# Nanobody mutations at the interface with a DUF4276 family protein

The target was a DUF4276 family protein from Thermotogota.

Target sequence: MLLIIFVEGNDDERFFERIVVPVLKKKFDSVKLVKYAQMKKERLESYIRSITSAGWDYIYVTDMDDSPCVTARKQQIQNYLPNIDPKRVVVVIREIESWYLAGLNKDKSRDLKIKERKLKNTENITKEQFNRLIPEKYSRINFMIELLENFSIETAKQKNRSFKYFVEKFCS

Starting nanobody, numbered sequentially along the chain: EVQLVESGGGLVQAGGSLRLSCAASGSVHPAYIMGWYRQAPGKQRVVVASILSDDIIFYSNSVKGRFTISRDNAKNTVYLQMNSLKPEDTAVYYCWLGSVDYRRYWGQGTQVTVSS

Backbone model:
């Protein structure tokens, strides 16, 4: 059937379009990404209610930010969107940049001059730390695109628990 | 508090075309989903097509390439253009609306009969 994936912004949209949508199209007839950063709360709430009424599927993707745990972040989202199903909320640990890095294989890591031990687990990588990994010849966007080239889903599952959870729950 | 009025059904020969319309009235919120189900004799009601926006459209495999759903938001009306009709398309077609109140609203249905 139809799946709608709500993502916050451009970096999330790029990741999901390149890595996630092709996998999910094996299960769903159609997968559509909807960015919510510029969407008023009332419109987002209305979309979720209408999608639920239609019996369509959705996934709501959010960063963990400064929340102490996934459960706490899901509660914050439910307070913001009271009619959301918490089983359809996906929390990224800690920001989407950590998912970009999680799929980096050894060959690409060496080409980009990133020490493998810094990428053993991506869950603690902040946006500032991500930006410091960008090689001088790359813009941030070009670096993110490069990280998606030859991205390894199996590697990413080993390096980031939130990505592993997502793949096992929604992509299997 | 939402009422759906269907029109455009009828009898048509195989290979022909029909256009169904469904107008929604009452407390219709702009972020609604509309669509069409059909029920052939002795079978379950199944989805034909659904639309949330011009970019978020679903078709069942049996109608892809032959049927086109569209919506006029100013009139709260959904259309189903049915081309290259087959006897297998014979059914009662139900307009349907999913709204922010978590209710599904159904039309009364319109008969489409495709003769060989």
């Amino acid at each position: 059937m139809l799946l709608i994936i709500f993502v916050e912004g451009n970096d999330d949209e790029r990741f999901f379009e390149r890595i996630v949508v092709p996998v999910l199209k094996k299960k769903f007839d159609s997968v559509k990404l909807v960015k919510y950063a510029q969407m008023k709360k009332e419109r987002l709430e209305s979309y979720i209610r209408s999608i639920t009424s239609a019996g369509w599927d959705y996934i709501y993707v959010t960063d963990m930010d400064d929340s102490p745990c996934v459960t706490a972040r899901k509660q914050q989202i439910q307070n913001y969107l009271p009619n959301i199903d918490p089983k359809r909320v996906v929390v990224v640990i800690r920001e989407i940049e950590s998912w970009y890095l999680a799929g980096l294989n050894k060959d690409k890591s060496r080409d980009l001059k990133i020490k493998e031990r810094k990428l053993k687990n991506t869950e603690n990588i902040t946006k500032e730390q991500f930006n410091r990994l960008i090689p001088e010849k790359y813009s941030r966007i070009n670096f993110m695109i490069e990280l998606l080239e030859n991205f390894s889903i199996e590697t990413a599952k080993q390096k980031n628990r939130s990505f592993k959870y997502f793949v096992e729950k929604f992509c299997s | 508090e939402v009422q759906l009025v269907e029109s455009g059904g009828g009898l048509v020969q195989a290979g022909g075309s029909l256009r169904l319309s469904c107008a929604a009235s009452g407390s219709v919120h702009p972020a609604y989903i509309m669509g069409w189900y059909r029920q052939a004799p002795g079978k379950q009601r199944v989805v034909v097509a659904s639309i949330l926006s011009d970019d978020i459209i679903f078709y069942s495999n049996s109608v892809k390439g032959r049927f086109t759903i569209s919506r006029d938001n100013a009139k709260n009306t959904v259309y189903l253009q049915m081309n290259s009709l087959k006897p297998e398309d014979t059914a009662v077609y139900y307009c349907w609306l999913g709204s922010v109140d978590y209710r599904r609203y159904w039309g009364q249905g319109t008969q489409v009969t495709v003769s060989s």

All structures and outcomes came from predicting and assessing complexes computationally, not from measurement.

## CDR2 and the CDR3 contacts around target S53

Round 1 introduced I56H+S99A+R104Q, which underperformed the starting design in silico. Binder I56 in CDR2 had rested against target strand residue V34. In CDR3, S99 had hydrogen-bonded through its backbone to target S53, and R104 had bonded to that residue's backbone. The variant could not be placed reliably, so its contacts were unknown and no single mutation could be blamed.

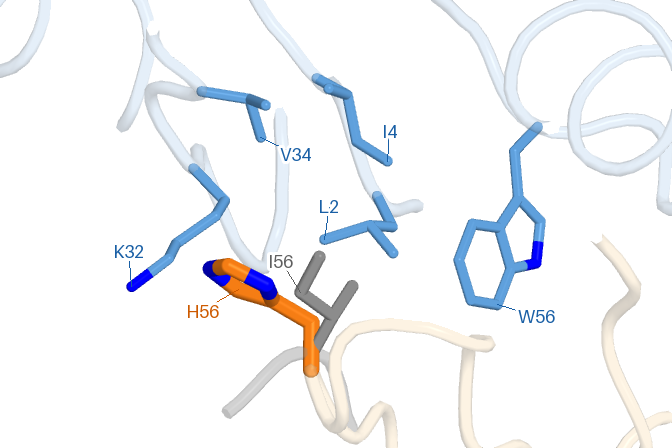
I56H laid onto the earlier design's pose, with the old side chain gray, the new one orange, and target L2, I4, K32, V34 and W56 blue. Here and below, any dashes link polar atoms that lie close in one sampled model; the text goes by what most predictions agree on, which may be fewer bonds.

In round 2, S99T alone underperformed the starting design. Binder S99 had reached target S53 through its backbone, which threonine shares, yet no dependable binding arrangement emerged. The added methyl branch may have altered the loop's preferred shape.

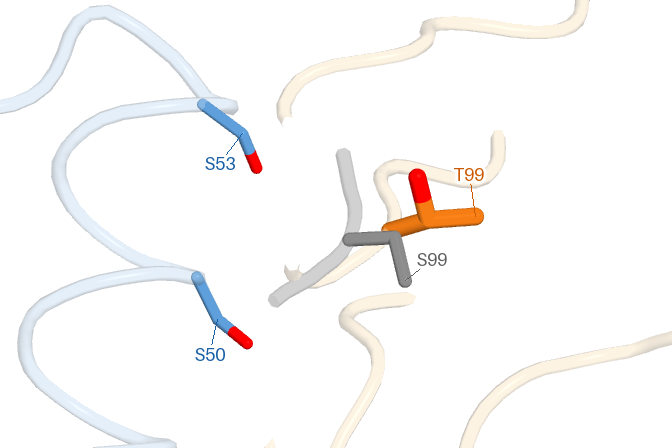
Binder S99T beside target S50 and S53.

G98A, in round 3, outperformed the starting design by a wide margin in silico and became the incumbent. This CDR3 glycine had only grazed target S50 and S53, whereas alanine settled against target helix residues S53 and A54. Its methyl group probably filled a small gap, and replacing a flexible glycine may also have steadied the loop.

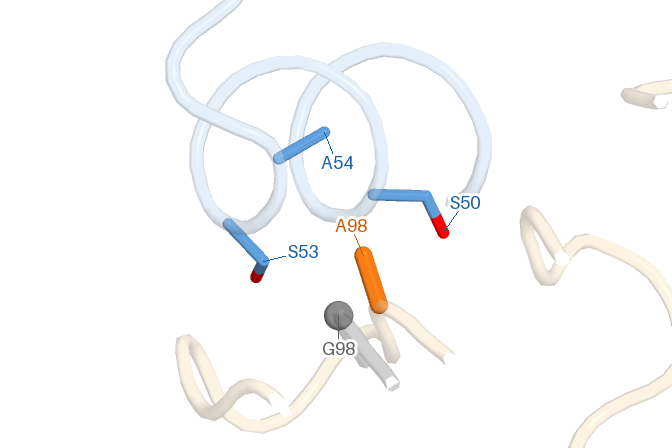
Binder G98A with target S50, S53 and A54.

Round 4 tested D101V, which underperformed the incumbent. The CDR3 aspartate had made marginal contact with target S53, and valine found no lasting partner. An exposed hydrophobic group may have been a liability, but the contacts explained little.

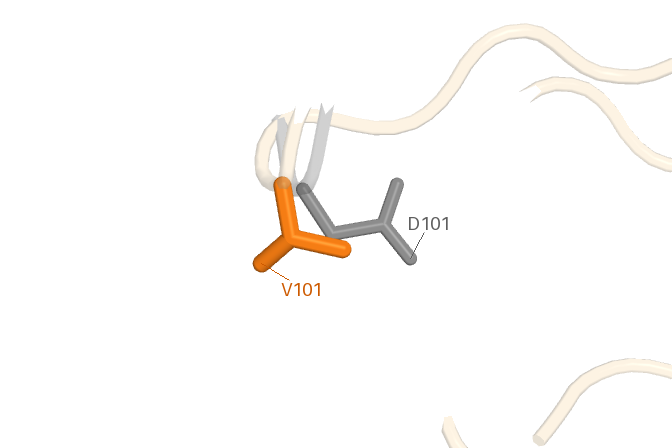
Binder D101V, with no target residue close enough to draw.

## CDR contacts along the target helix and strands

With H29T+I56L+Y102W, round 5 underperformed badly in silico. In the incumbent, CDR1 residue H29 skimmed target S46, and binder I56 lay against target K32 and V34. CDR3 residue Y102 covered target R49 and T52, hydrogen-bonded to target N83, and made a backbone bond to target S53. Tryptophan is bulkier and lacks tyrosine's hydroxyl, but the variant had no trustworthy pose and the three effects could not be separated.

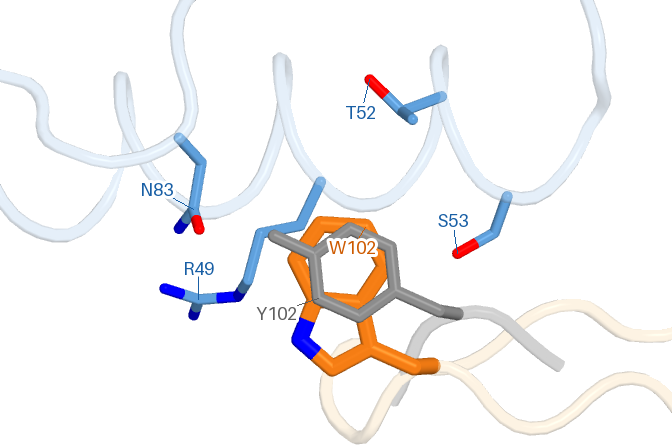
Binder Y102W near target R49, T52, S53 and N83.

Round 6 combined A31S+F58Y+A98G+Y102L and greatly underperformed the incumbent. CDR1 residue A31 had sat against target S46 and Y47, with a backbone bond to target S50. CDR2 residue F58 had spanned target L2, I4, S30, K32 and W56. The variant, which also replaced the well-connected binder Y102, docked unconvincingly. Undoing the round 3 alanine was a plausible contributor, though it was not isolated here.

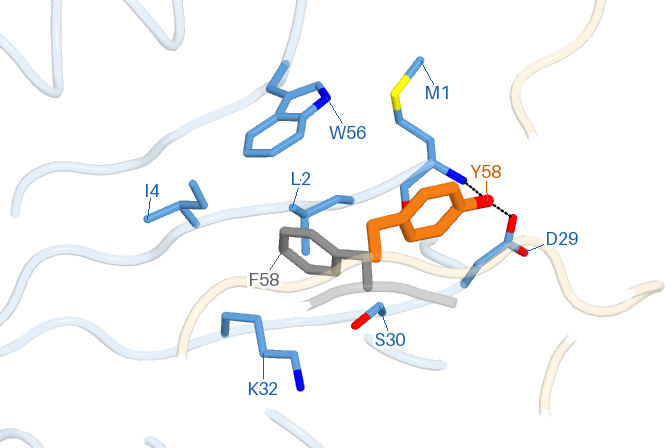
Binder F58Y among target M1, L2, I4, D29, S30, K32 and W56.

Y32F+I33L+F58D followed in round 7 and underperformed heavily in silico. In CDR1, position 32 stayed at the fringe of target S50. Binder I33 had contacted target S50, I51 and W56, but leucine kept only W56. Binder D58 gained a hydrogen bond to target S30 and a salt bridge with target K32, while giving up L2, I4 and W56 on the target. Binder R104 also exchanged its hydrogen bond to target S53 for simple packing. The new polar interactions apparently did not repay these losses.

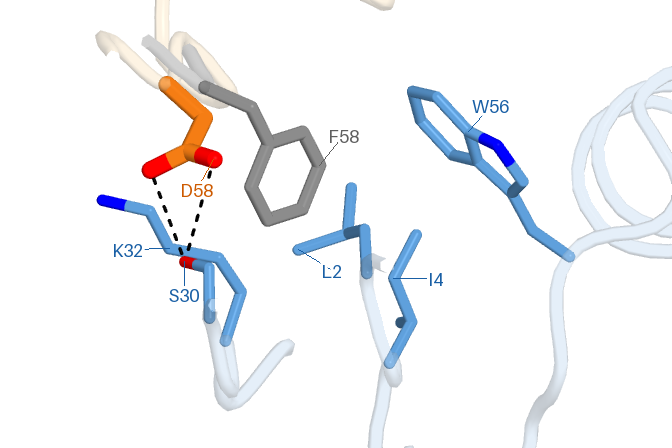
Binder F58D with target L2, I4, S30, K32 and W56.

In round 8, A31G+S53N+F58Y outperformed the incumbent in silico, and all three mutations were carried forward with G98A. Binder G31 lost the packing against target S46 and Y47 but retained the backbone bond to target S50. In CDR2, the binder's own S53 had scarcely reached target Y47, and the longer asparagine hydrogen-bonded to it. Binder Y58 covered a narrower patch than phenylalanine, target L2 and D29, and hydrogen-bonded to the latter. Either new bond could have helped, but neither was tested alone.

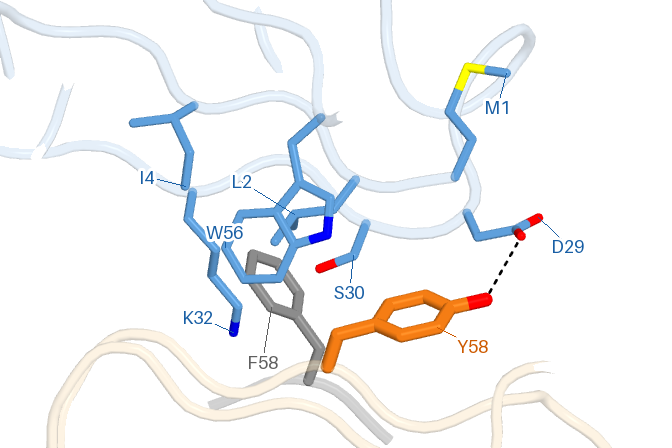
Binder F58Y shown against target M1, L2, I4, D29, S30, K32 and W56.

## CDR1 beside target I51 and W56

The lone mutation in round 9, I33L, underperformed by a large margin. Isoleucine had nestled against target S50, I51 and W56, and with leucine the complex was no longer confidently predicted. The two residues are isomers of similar hydrophobicity, so branching geometry probably mattered. That reading agreed with leucine's reduced contacts in round 7.

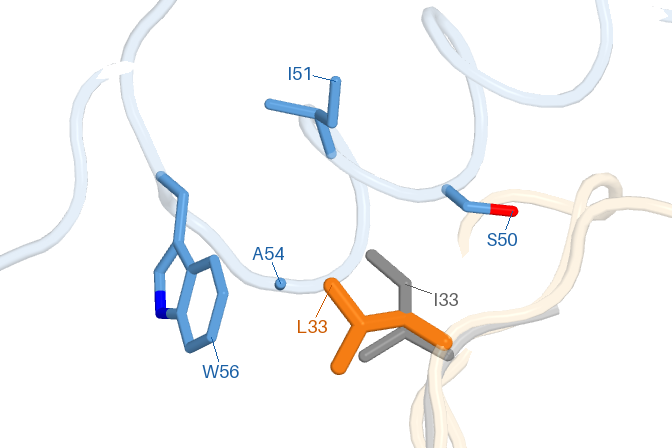
Binder I33L beside target S50, I51, A54 and W56.

## CDR3 near target R49 and T52, with CDR1 and CDR2

Round 10 brought Y32G+Y58Q+Y102H, which sharply underperformed in silico. Binder position 32 still only brushed target S50. Binder Q58 kept target L2 but lost D29, while binder H102 kept target R49 and the backbone bond to S53 but lost T52 and N83. Elsewhere, binder D55 gained a salt bridge with target R43 and a hydrogen bond to target Y47, which binder I56 now also touched. These gains seemingly failed to compensate for replacing three tyrosines with smaller residues.

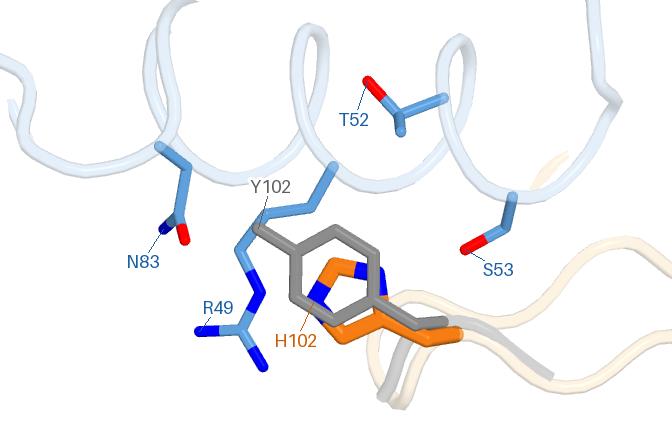
Binder Y102H with target R49, T52, S53 and N83.

D54E+S99T+D101S+Y102L, tested in round 11, substantially underperformed the incumbent. Binder positions 54, in CDR2, and 101 had no persistent target contact before or after. Binder T99 preserved the backbone bond to target S53. Binder L102 also kept its bond to that residue and its contact with target T52, but lost target R49 and N83. Binder L52 picked up target W56. The contacts alone did not establish which mutation caused the drop.

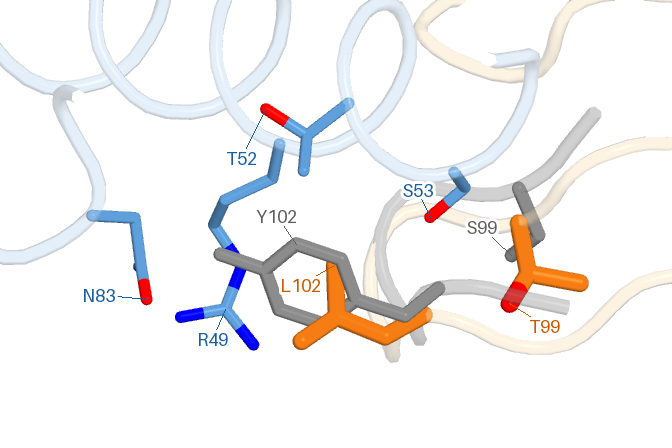
Binder Y102L and S99T near target R49, T52, S53 and N83.

Round 12 used Y32D+D54E+D101S+Y102L and outperformed in silico, so all four mutations joined the incumbent. Binder D32 remained peripheral to target S50, and binder E54 and S101 had no stable partners. Binder L102 lay against target R49 and T52 but lacked the former hydrogen bonds to target S53 and N83. Binder Y58 also lost its bond to target D29. These contacts did not explain the gain.

Comparison with round 11 was more informative, since the variants differed only in carrying S99T or Y32D. Together with round 2, this suggested that threonine had been harmful, although a benefit from binder D32 was also possible.

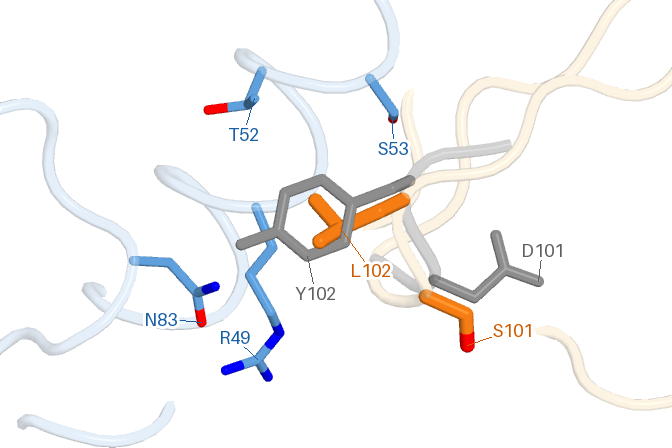
Binder Y102L and D101S with target R49, T52, S53 and N83.

## CDR contacts around target W56 and the helix

In round 13, D32N+S50N+I56L+R103S underperformed severely. Binder S50 in CDR2 had rested on target W56, and binder I56 on target V34 and W56. Binder D32 and CDR3 residue R103 had only glanced target S50 and S53, respectively. No reliable pose remained. Disturbed packing around the target tryptophan was one possible cause, as asparagine is larger than serine and leucine branches differently from isoleucine.

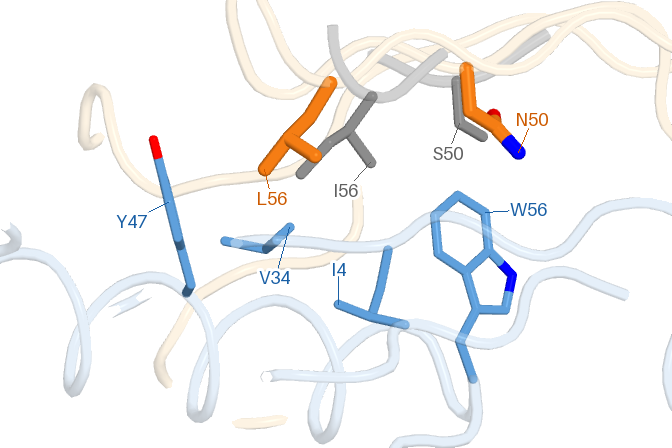
Binder I56L and S50N among target I4, V34, Y47 and W56.

The round 14 variant, I33V+D55G+I57R, underperformed in silico. Binder V33 retained target S50 and W56 but exchanged target I51 for A54. In CDR2, G55 lost the aspartate's faint contact with target K32, while R57 stayed at that lysine's edge. Binder L52 gained target I51, and binder Y58 regained its bond to target D29. Valine's shorter reach or a more positive surface near the lysine might have outweighed those additions.

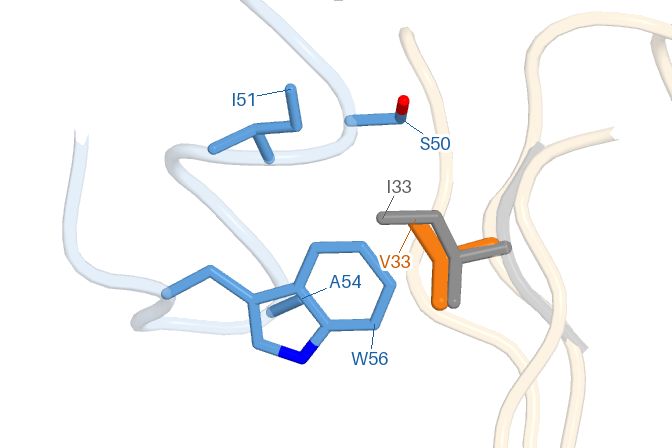
Binder I33V with target S50, I51, A54 and W56.

Round 15 made I33T+S99T+V100W and underperformed by a wide margin. Binder I33 had fitted against target S50, I51 and W56, and binder S99 had bonded to target S53. CDR3 residue V100 had touched target S46 and made a backbone bond to target R49. The variant's placement was too uncertain to assign contacts. A polar group at a hydrophobic site, the recurring S99T and a bulky tryptophan were all possible causes.

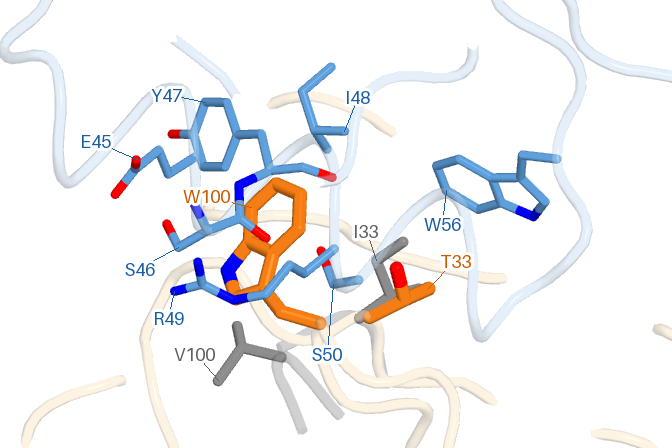
Binder I33T and V100W laid onto the earlier design's pose, with target E45, S46, Y47, I48, R49, S50 and W56.

H29Y+D32S+I33L+S99Q, in round 16, greatly underperformed in silico. Binder H29 and D32 had been at the margins of target S46 and S50, whereas binder I33 and S99 had engaged the helix directly. No credible pose was obtained. I33L had been very costly alone and probably contributed, leaving the other three mutations unresolved.

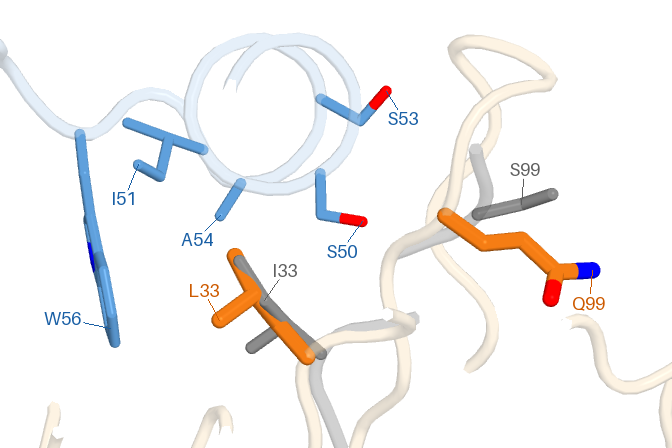
Binder I33L and S99Q beside target S50, I51, S53, A54 and W56.

## The whole interface

The best design was the round 12 incumbent, which far outperformed the start in silico and had a confidently predicted interface. It carried A31G+Y32D+S53N+D54E+F58Y+G98A+D101S+Y102L.

Final sequence: EVQLVESGGGLVQAGGSLRLSCAASGSVHPGDIMGWYRQAPGKQRVVVASILNEDIIYYSNSVKGRFTISRDNAKNTVYLQMNSLKPEDTAVYYCWLASVSLRRYWGQGTQVTVSS

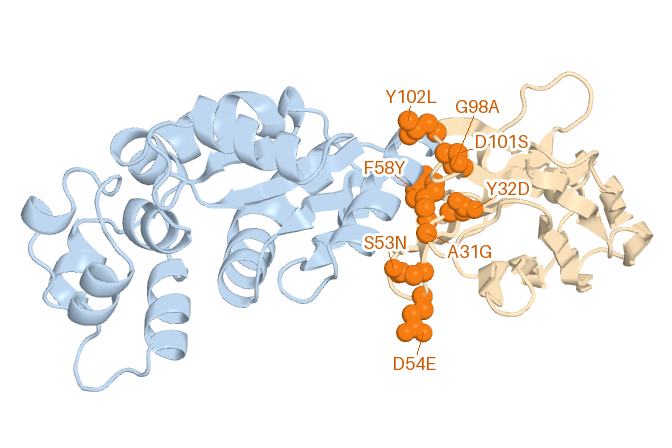
The final complex, with the target pale blue, the binder pale orange, and side chains that differ from the start as orange spheres.

The predictions favored a close fit to the target helix and neighboring W56. Single mutations gave the clearest evidence on the binder: isoleucine over leucine at 33, against target S50, I51 and W56; alanine over glycine at 98, against target S53 and A54; and serine over threonine at 99.

Less direct evidence favored binder N53 as a hydrogen-bond partner for target Y47, an aromatic ring at binder 58 over target L2, and leucine or tyrosine at binder 102 across target R49 and T52. The modelled interface also relied on the binder's small S50, hydrophobic L52, I56, W96 and V100, and hydrogen bonds from G31 and R104, though none was tested alone.

The predictions argued against I33L, S99T and D101V, and more tentatively against replacing binder I56 or removing the ring at binder 58. New salt bridges did not rescue variants that gave up existing packing, so a well-matched shape appeared to matter more for predicted binding than additional polar contacts.